Changes to a minibinder against GTP cyclohydrolase I

The target is GTP cyclohydrolase I: MVDIDAAALAVKDLLGAFGVPTDDHTEGTPLRSAKAWSDVLSGYREDPADHLEVTFSAPDDPGQVILAGVQLQSMCAHHLLPFTGMATVAYRPSPGDRVVGLSKLSRVVQGYARRLQVQERIGADTVDAIMARLRPAGAVVLITASHDCMRLRGAQEPHSATTTIASKGLVLPHEWDAVHRAHWSAYDTHR

The starting minibinder is: MRLTYALVYRDGDAYALVTDEDDENGWWFKKTDDGVELYYSEADEEYDDEAREFAREFLRRLLGR

This is the structural model for those sequences.
């Protein structure tokens, strides 16, 4: 359980330290921010890997499952500034195994993202969860995200998107190709 | 019914997995010359056509066809 009242008081003190005056628009900001940040940091109040418990039947030896286009929103652990992007999550189930629900794959990576984060750790933790809970032949997570701290440092509008890759297990060359193809196809569609 | 889809890739062939919002049902489609062919499902047949249209659009968009 989050202590929303304590969080709201902390936000009020923070704004006071910055010299932000109270007016009609800002008197409610501490409580609204506390609630919003509680949602953004909700990944600390769960084990995101638990979403992998929900499975359904699959044909024998189904091949590599690739879920692309997962929206990703997180907070940078260095400056408490948001970063947003897109994840592609893939794994190859072992023959005879059930497959995990697709909404659940989304929730795993999003659950890890809803923490104070570095981009690489989101991917690594998701791959580790998949490997531990599903024991697939292999798993891959690609993340492409834009970081607001890069935007705030320049007067220009540079492209600041960063792509990180996490993988474990056996990932064959053509499986790598399929993952990258799906990732960039989804990314180009959503830009 | 809200549906979700993923690419399934095996031996150079693209397939689609379609699931409902609660992930209780899955439909597995193979790309064919005429569209898509359902080859595995334990879901109610009443929803097969909706899932088929989802898979057809997904594979068409991903493969550019």
């Amino acid at each position: 359980m989050v202590d929303i009242d304590a969080a709201a008081l902390a936000v009020k003190d923070l704004l006071g330290a910055f010299g932000v005056p109270t007016d009609d628009h800002t008197e409610g900001t501490p409580l609204r921010s506390a609630k919003a940040w509680s949602d953004v940091l909700s990944g600390y109040r769960e084990d995101p890997a638990d979403h992998l418990e929900v499975t359904f039947s699959a044909p024998d030896d189904p091949g590599q499952v690739i879920l692309a286009g997962v929206q990703l929103q997180s907070m940078c652990a260095h400056h408490l500034l948001p970063f947003t992007g897109m994840a592609t999550v893939a794994y190859r189930p072992s023959p005879g195994d059930r497959v995990v629900g697709l909404s659940k794959l989304s929730r795993v990576v999003q659950g890890y993202a809803r923490r104070l984060q570095v981009q690489e750790r989101i991917g690594a933790d998701t791959v580790d969860a998949i490997m531990a809970r599903l024991r697939p032949a292999g798993a891959v997570v690609l993340i492409t995200a834009s970081h607001d701290c890069m935007r705030l440092r320049g007067a220009q509008e540079p492209h600041s998107a960063t792509t990180t890759i996490a993988s474990k297990g056996l990932v064959l060359p053509h499986e790598w190709d399929a993952v990258h193809r799906a990732h960039w196809s989804a990314y180009d569609t959503h830009r | 019914m809200r549906l979700t889809y993923a690419l399934v890739y095996r031996d150079g062939d693209a397939y689609a997995l379609v699931t409902d919002e609660d992930d209780e049902n899955g439909w597995w489609f193979k790309k064919t010359d005429d569209g898509v062919e359902l080859y595995y499902s334990e879901a109610d047949e009443e929803y097969d056509d909706e899932a088929r249209e989802f898979a057809r659009e997904f594979l068409r968009r991903l493969l550019g066809r």

All structures and binding effects here come from computation rather than measurement.

What does p.Asp23Thr do to the starting design? The binder's loop residue Asp23 touches target Gly101, hydrogen-bonds to Leu102 and Ser103, and forms a salt bridge with Lys104. Predicted affinity is about the same, so the starting design stays. Thr23 makes no steady contact, but new contacts elsewhere, including binder Glu21 against target Ser103, may compensate.

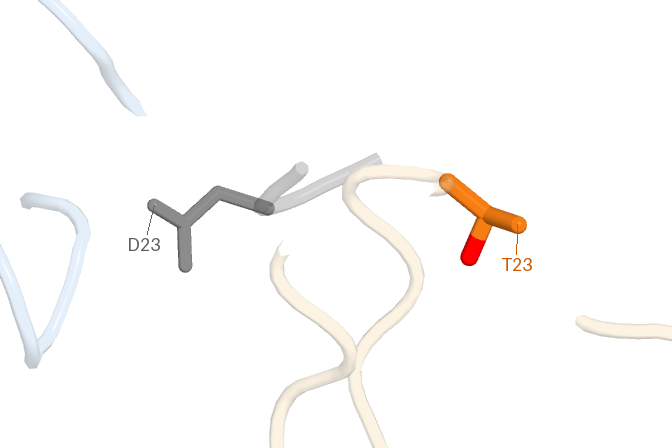
The p.Asp23Thr change, old side chain gray and new orange, with no target residue (otherwise blue) near enough to draw. In every panel, a dashed line is a polar contact in that particular model; the text counts only contacts that most of the models share.

How does p.Tyr9His fare? In the binder's first strand, Tyr9 pairs its backbone with target Gln64 and rests against His174 and Ala178. The design is about level with the start by the score and is set aside. Histidine keeps the same contacts, suggesting that either ring fits.

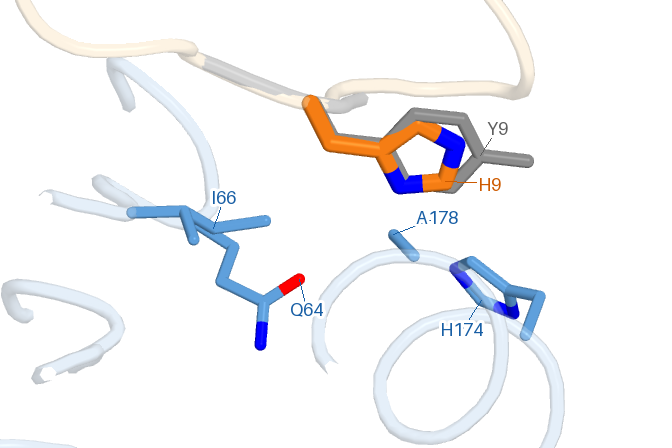
The p.Tyr9His change beside target Gln64, Ile66, His174 and Ala178.

What if p.Asp23Pro, p.Tyr39Phe and p.Tyr40Phe come together? Binder Asp23 meets target Gly101 through Lys104; in the binder's fourth strand, Tyr39 touches target Pro59, and Tyr40 covers Ser57, Ala58 and Pro59. Predicted affinity hardly moves, and none is kept. Both phenylalanines preserve the packing, while Pro23 loses steady contact. A new salt bridge from binder Glu21 to target Arg107 may offset that loss.

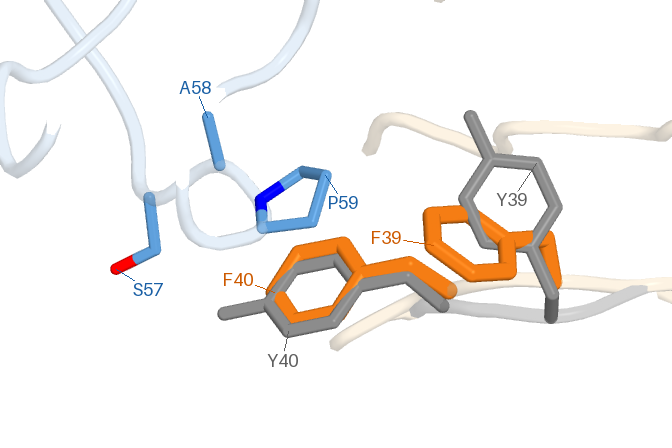
The p.Tyr39Phe and p.Tyr40Phe changes with target Ser57, Ala58 and Pro59.

What comes of p.Leu62Met, in the binder's helix, where leucine only grazes target Ala182 and Ser185? This design is superior by the score and becomes the best design so far. Met62 settles against both of these target helix residues, and its backbone hydrogen-bonds to Ser185. The longer, unbranched side chain probably reaches a surface that leucine fits poorly.

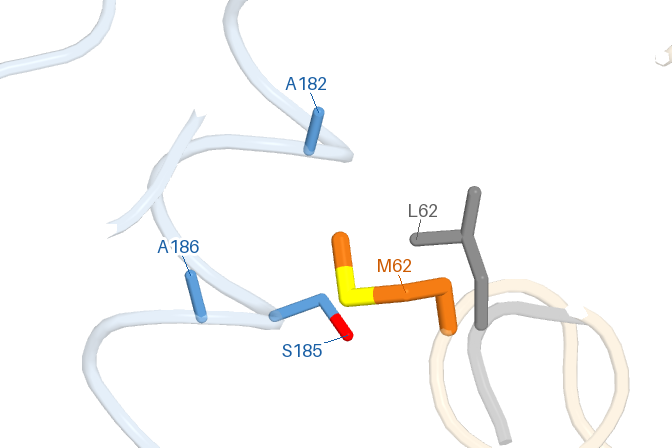
The p.Leu62Met change near target Ala182, Ser185 and Ala186.

With Met62 in place, what does p.Tyr9Ala do? Binder Tyr9 now lies against target Ile66 and Ala178 while pairing with Gln64. By the model, binding is about as likely as before, and tyrosine stays. Ala9 gives up the ring's packing but retains the backbone hydrogen bond. Since histidine is also tolerated, the backbone seems to matter most here.

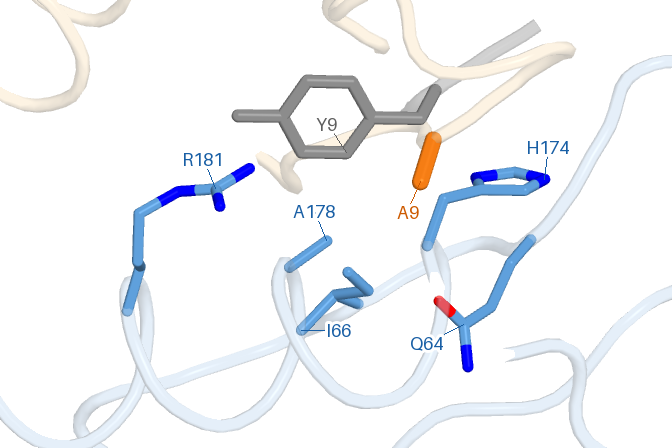
The p.Tyr9Ala change with target Gln64, Ile66, His174, Ala178 and Arg181.

And p.Tyr40Phe alone, which removes the hydroxyl from the binder ring covering target Ser57, Ala58 and Pro59? Predicted affinity decreases relative to the best design so far, so Tyr40 remains. Phenylalanine touches the same residues, leaving no clear local explanation, although binder Met62 loses its hydrogen bond to target Ser185.

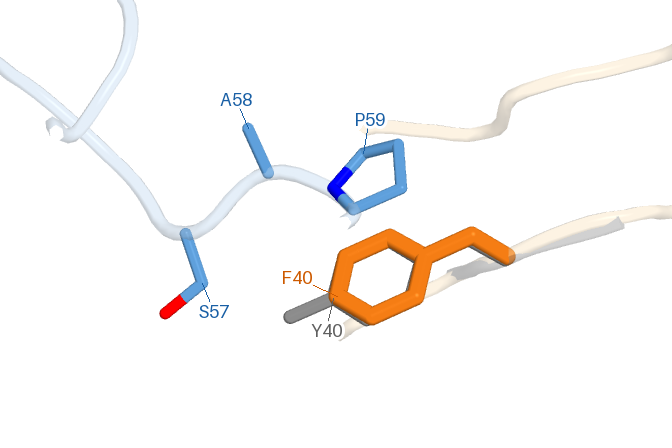
The p.Tyr40Phe change against target Ser57, Ala58 and Pro59.

What happens with p.Met62Arg, which puts a charge where the binder's helix meets target Ala182 and Ser185? The design is less likely to bind, by the model, and is dropped. Arg62 touches target Ala186 instead, giving up methionine's packing and backbone hydrogen bond. With leucine also ranking lower, the site seems to prefer a side chain both flexible and nonpolar.

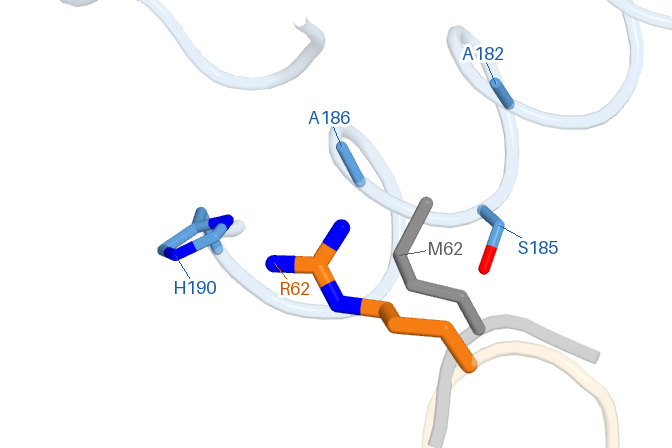
The p.Met62Arg change near target Ala182, Ser185, Ala186 and His190.

How does the binder's first strand respond to p.Ala6Pro, where alanine sits against target Leu67 and Leu102? The design is far inferior by the score, and Ala6 stays. No reliable bound arrangement emerges. Proline lacks an amide hydrogen and constrains the backbone, so it probably distorts the strand that pairs with the target.

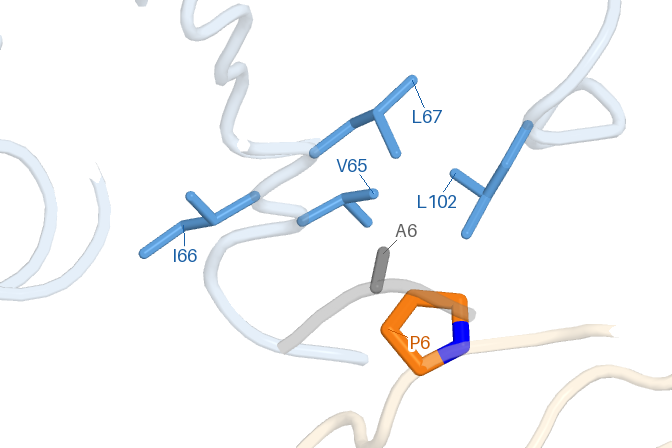
The p.Ala6Pro change with target Val65, Ile66, Leu67 and Leu102.

What about p.Arg61Leu, at a binder helix position that just brushes target Ser185 and Thr189? Predicted affinity decreases, and arginine is retained. Leu61 has no steady partner on the target. A long polar side chain may suit this edge better, though such faint contacts explain little.

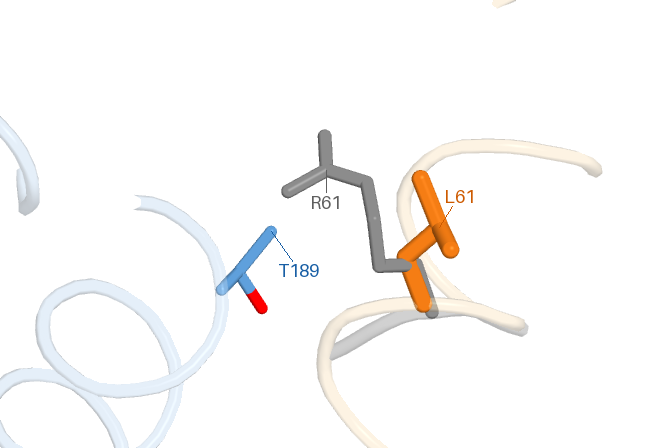
The p.Arg61Leu change beside target Thr189.

Where does p.Leu17Tyr lead? Leu17, in the binder's second strand, leans on target Leu102. By the score, this design is inferior to the best design so far and is not kept. Tyr17 touches target Val99 as well as Leu102, but binder Asp23 loses its hydrogen bond to the Leu102 backbone. The bulky ring may disturb the fit nearby.

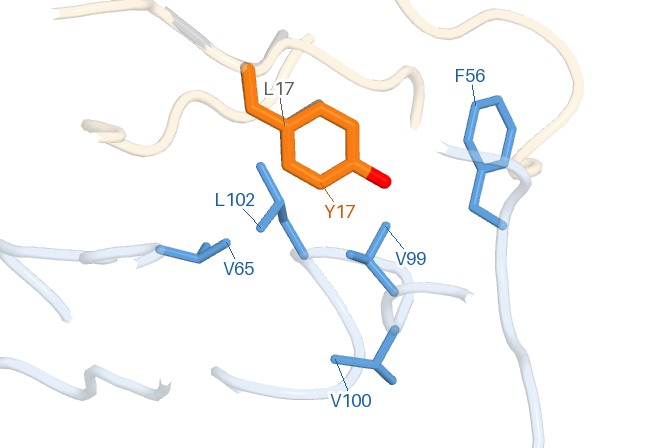
The p.Leu17Tyr change among target Phe56, Val65, Val99, Val100 and Leu102.

What follows from p.Arg10Lys, an exchange of positive side chains? In the binder's first strand, Arg10 hydrogen-bonds to the backbone of target Asp61 and touches Gly63. Predicted affinity increases, and Lys10 joins Met62 in the best design so far. Lysine lies against Asp61 and Gly63 without that hydrogen bond. Its slimmer tip may fit this acidic loop more easily, though the contacts do not establish why.

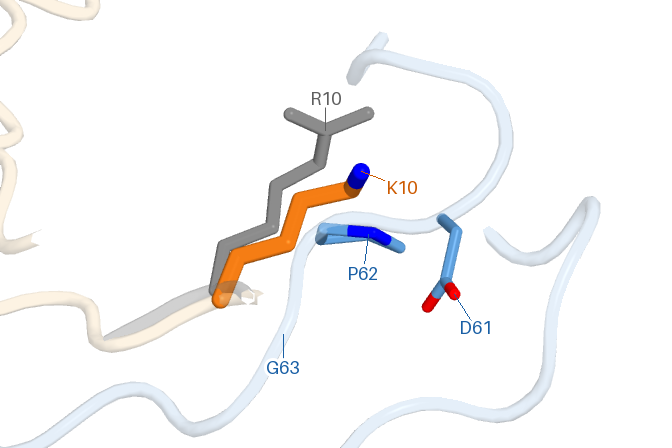
The p.Arg10Lys change with target Asp61, Pro62 and Gly63.

How do p.Ala6Leu, p.Lys10Arg and p.Leu17Phe fare together? Binder Ala6 touches target Leu67 and Leu102, Lys10 meets target Asp61 and Gly63, and Leu17 now contacts target Phe56 and Leu102. By the model, the design is far less likely to bind, and it is discarded. It cannot be placed on the target with confidence. Larger side chains may crowd Leu102, and arginine has already ranked below lysine, but the large drop cannot be assigned to one change.

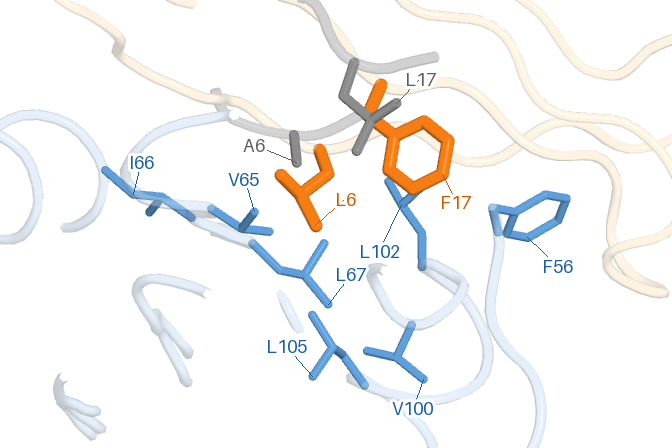
The p.Ala6Leu and p.Leu17Phe changes near target Phe56, Val65, Leu67 and Leu102.

What does p.Tyr40Phe do now that the binder carries Lys10? Tyr40 still covers target Ser57, Ala58 and Pro59. The result is inferior by the score, so the change is left out. Phe40 keeps that packing, and binder Lys10 even gains a hydrogen bond to the backbone of target Asp61, so the contacts do not account for the decrease.

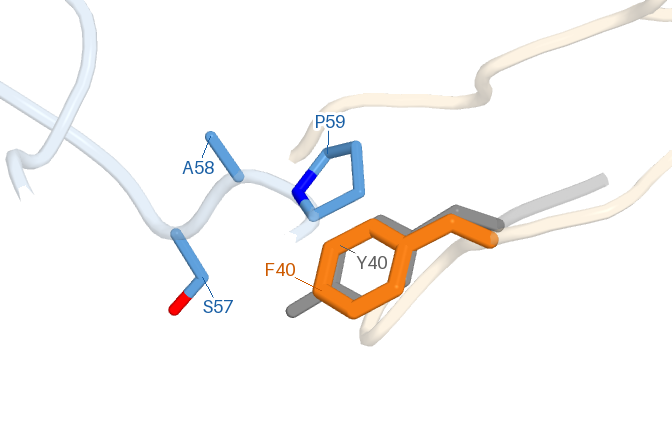
The p.Tyr40Phe change alongside target Ser57, Ala58 and Pro59.

What is the effect of p.Thr4Asn, where the binder's first strand touches target Leu102? Binding becomes more likely, by the model, and Asn4 is carried forward. Asparagine keeps that contact, while in the binder's loop the Asp22 backbone gains a hydrogen bond to target Lys104 and Asp23 settles against Leu102. The benefit may therefore be indirect, arising from how the loop sits.

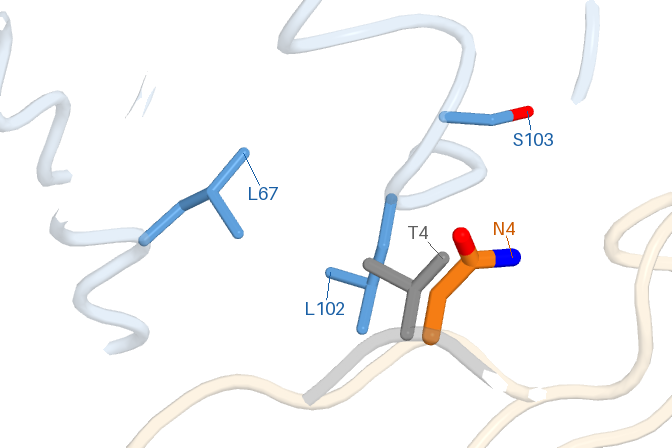
The p.Thr4Asn change near target Leu67, Leu102 and Ser103.

What happens when p.Tyr5Ala, p.Thr19Asp and p.Tyr40Phe are combined? In the binder's first strand, Tyr5 only skims target Leu67 and Leu102; in its second, Thr19 rests on target Phe56 and Leu102. Binder Tyr40 now touches target Ala58 and Pro59 and hydrogen-bonds to the Ala58 backbone. Predicted affinity increases, and all three are kept. Ala5 remains marginal, Asp19 keeps threonine's packing and adds a hydrogen bond to the Leu102 backbone, and Phe40 covers target Ser57 through Pro59. Aspartate may suit the exposed backbone where a target helix begins, but no change can be credited separately, and p.Tyr40Phe alone is inferior in earlier designs.

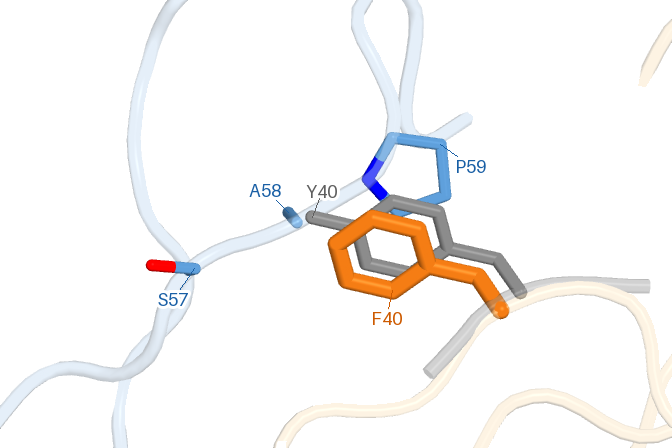
The p.Tyr40Phe change from this combination, with target Ser57, Ala58 and Pro59.

The best design overall, far superior to the start by the score, carries p.Thr4Asn, p.Tyr5Ala, p.Arg10Lys, p.Thr19Asp, p.Tyr40Phe and p.Leu62Met: MRLNAALVYKDGDAYALVDDEDDENGWWFKKTDDGVELYFSEADEEYDDEAREFAREFLRRMLGR

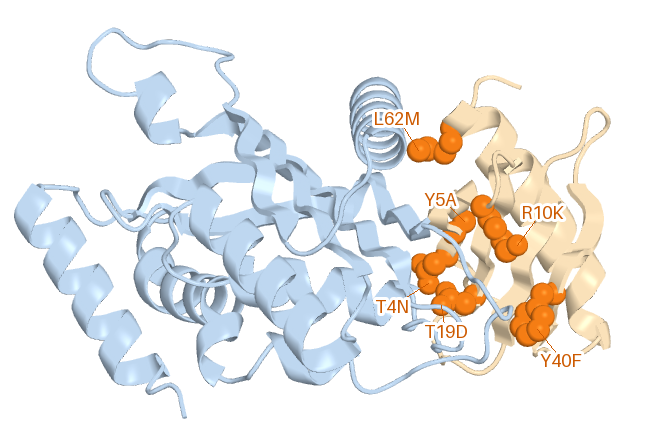
The final complex, target pale blue and binder pale orange, with side chains that differ from the start as orange spheres.

What, then, does this target want? The predictions favor a binder strand whose backbone pairs, at positions 7 and 9, with target Ile66 and Gln64. The side chain at 9 can vary, while alanine is favored at 6 and lysine at 10. Around target Leu102, they favor binder Asn4 and Leu17, with Asp19 supported only in combination. Aromatic binder residues at 28, 39 and 40 cover the target loop around Pro59, and flexible, nonpolar Met62 meets the target helix near Ala182. Binder Glu21 and Asp23 pair with target Arg107 and Lys104, although Asp23 appears replaceable.

The predictions argue against proline at binder position 6, added bulk around 6 and 17, leucine at 61, arginine at 62, and removing the Tyr40 hydroxyl as a lone change.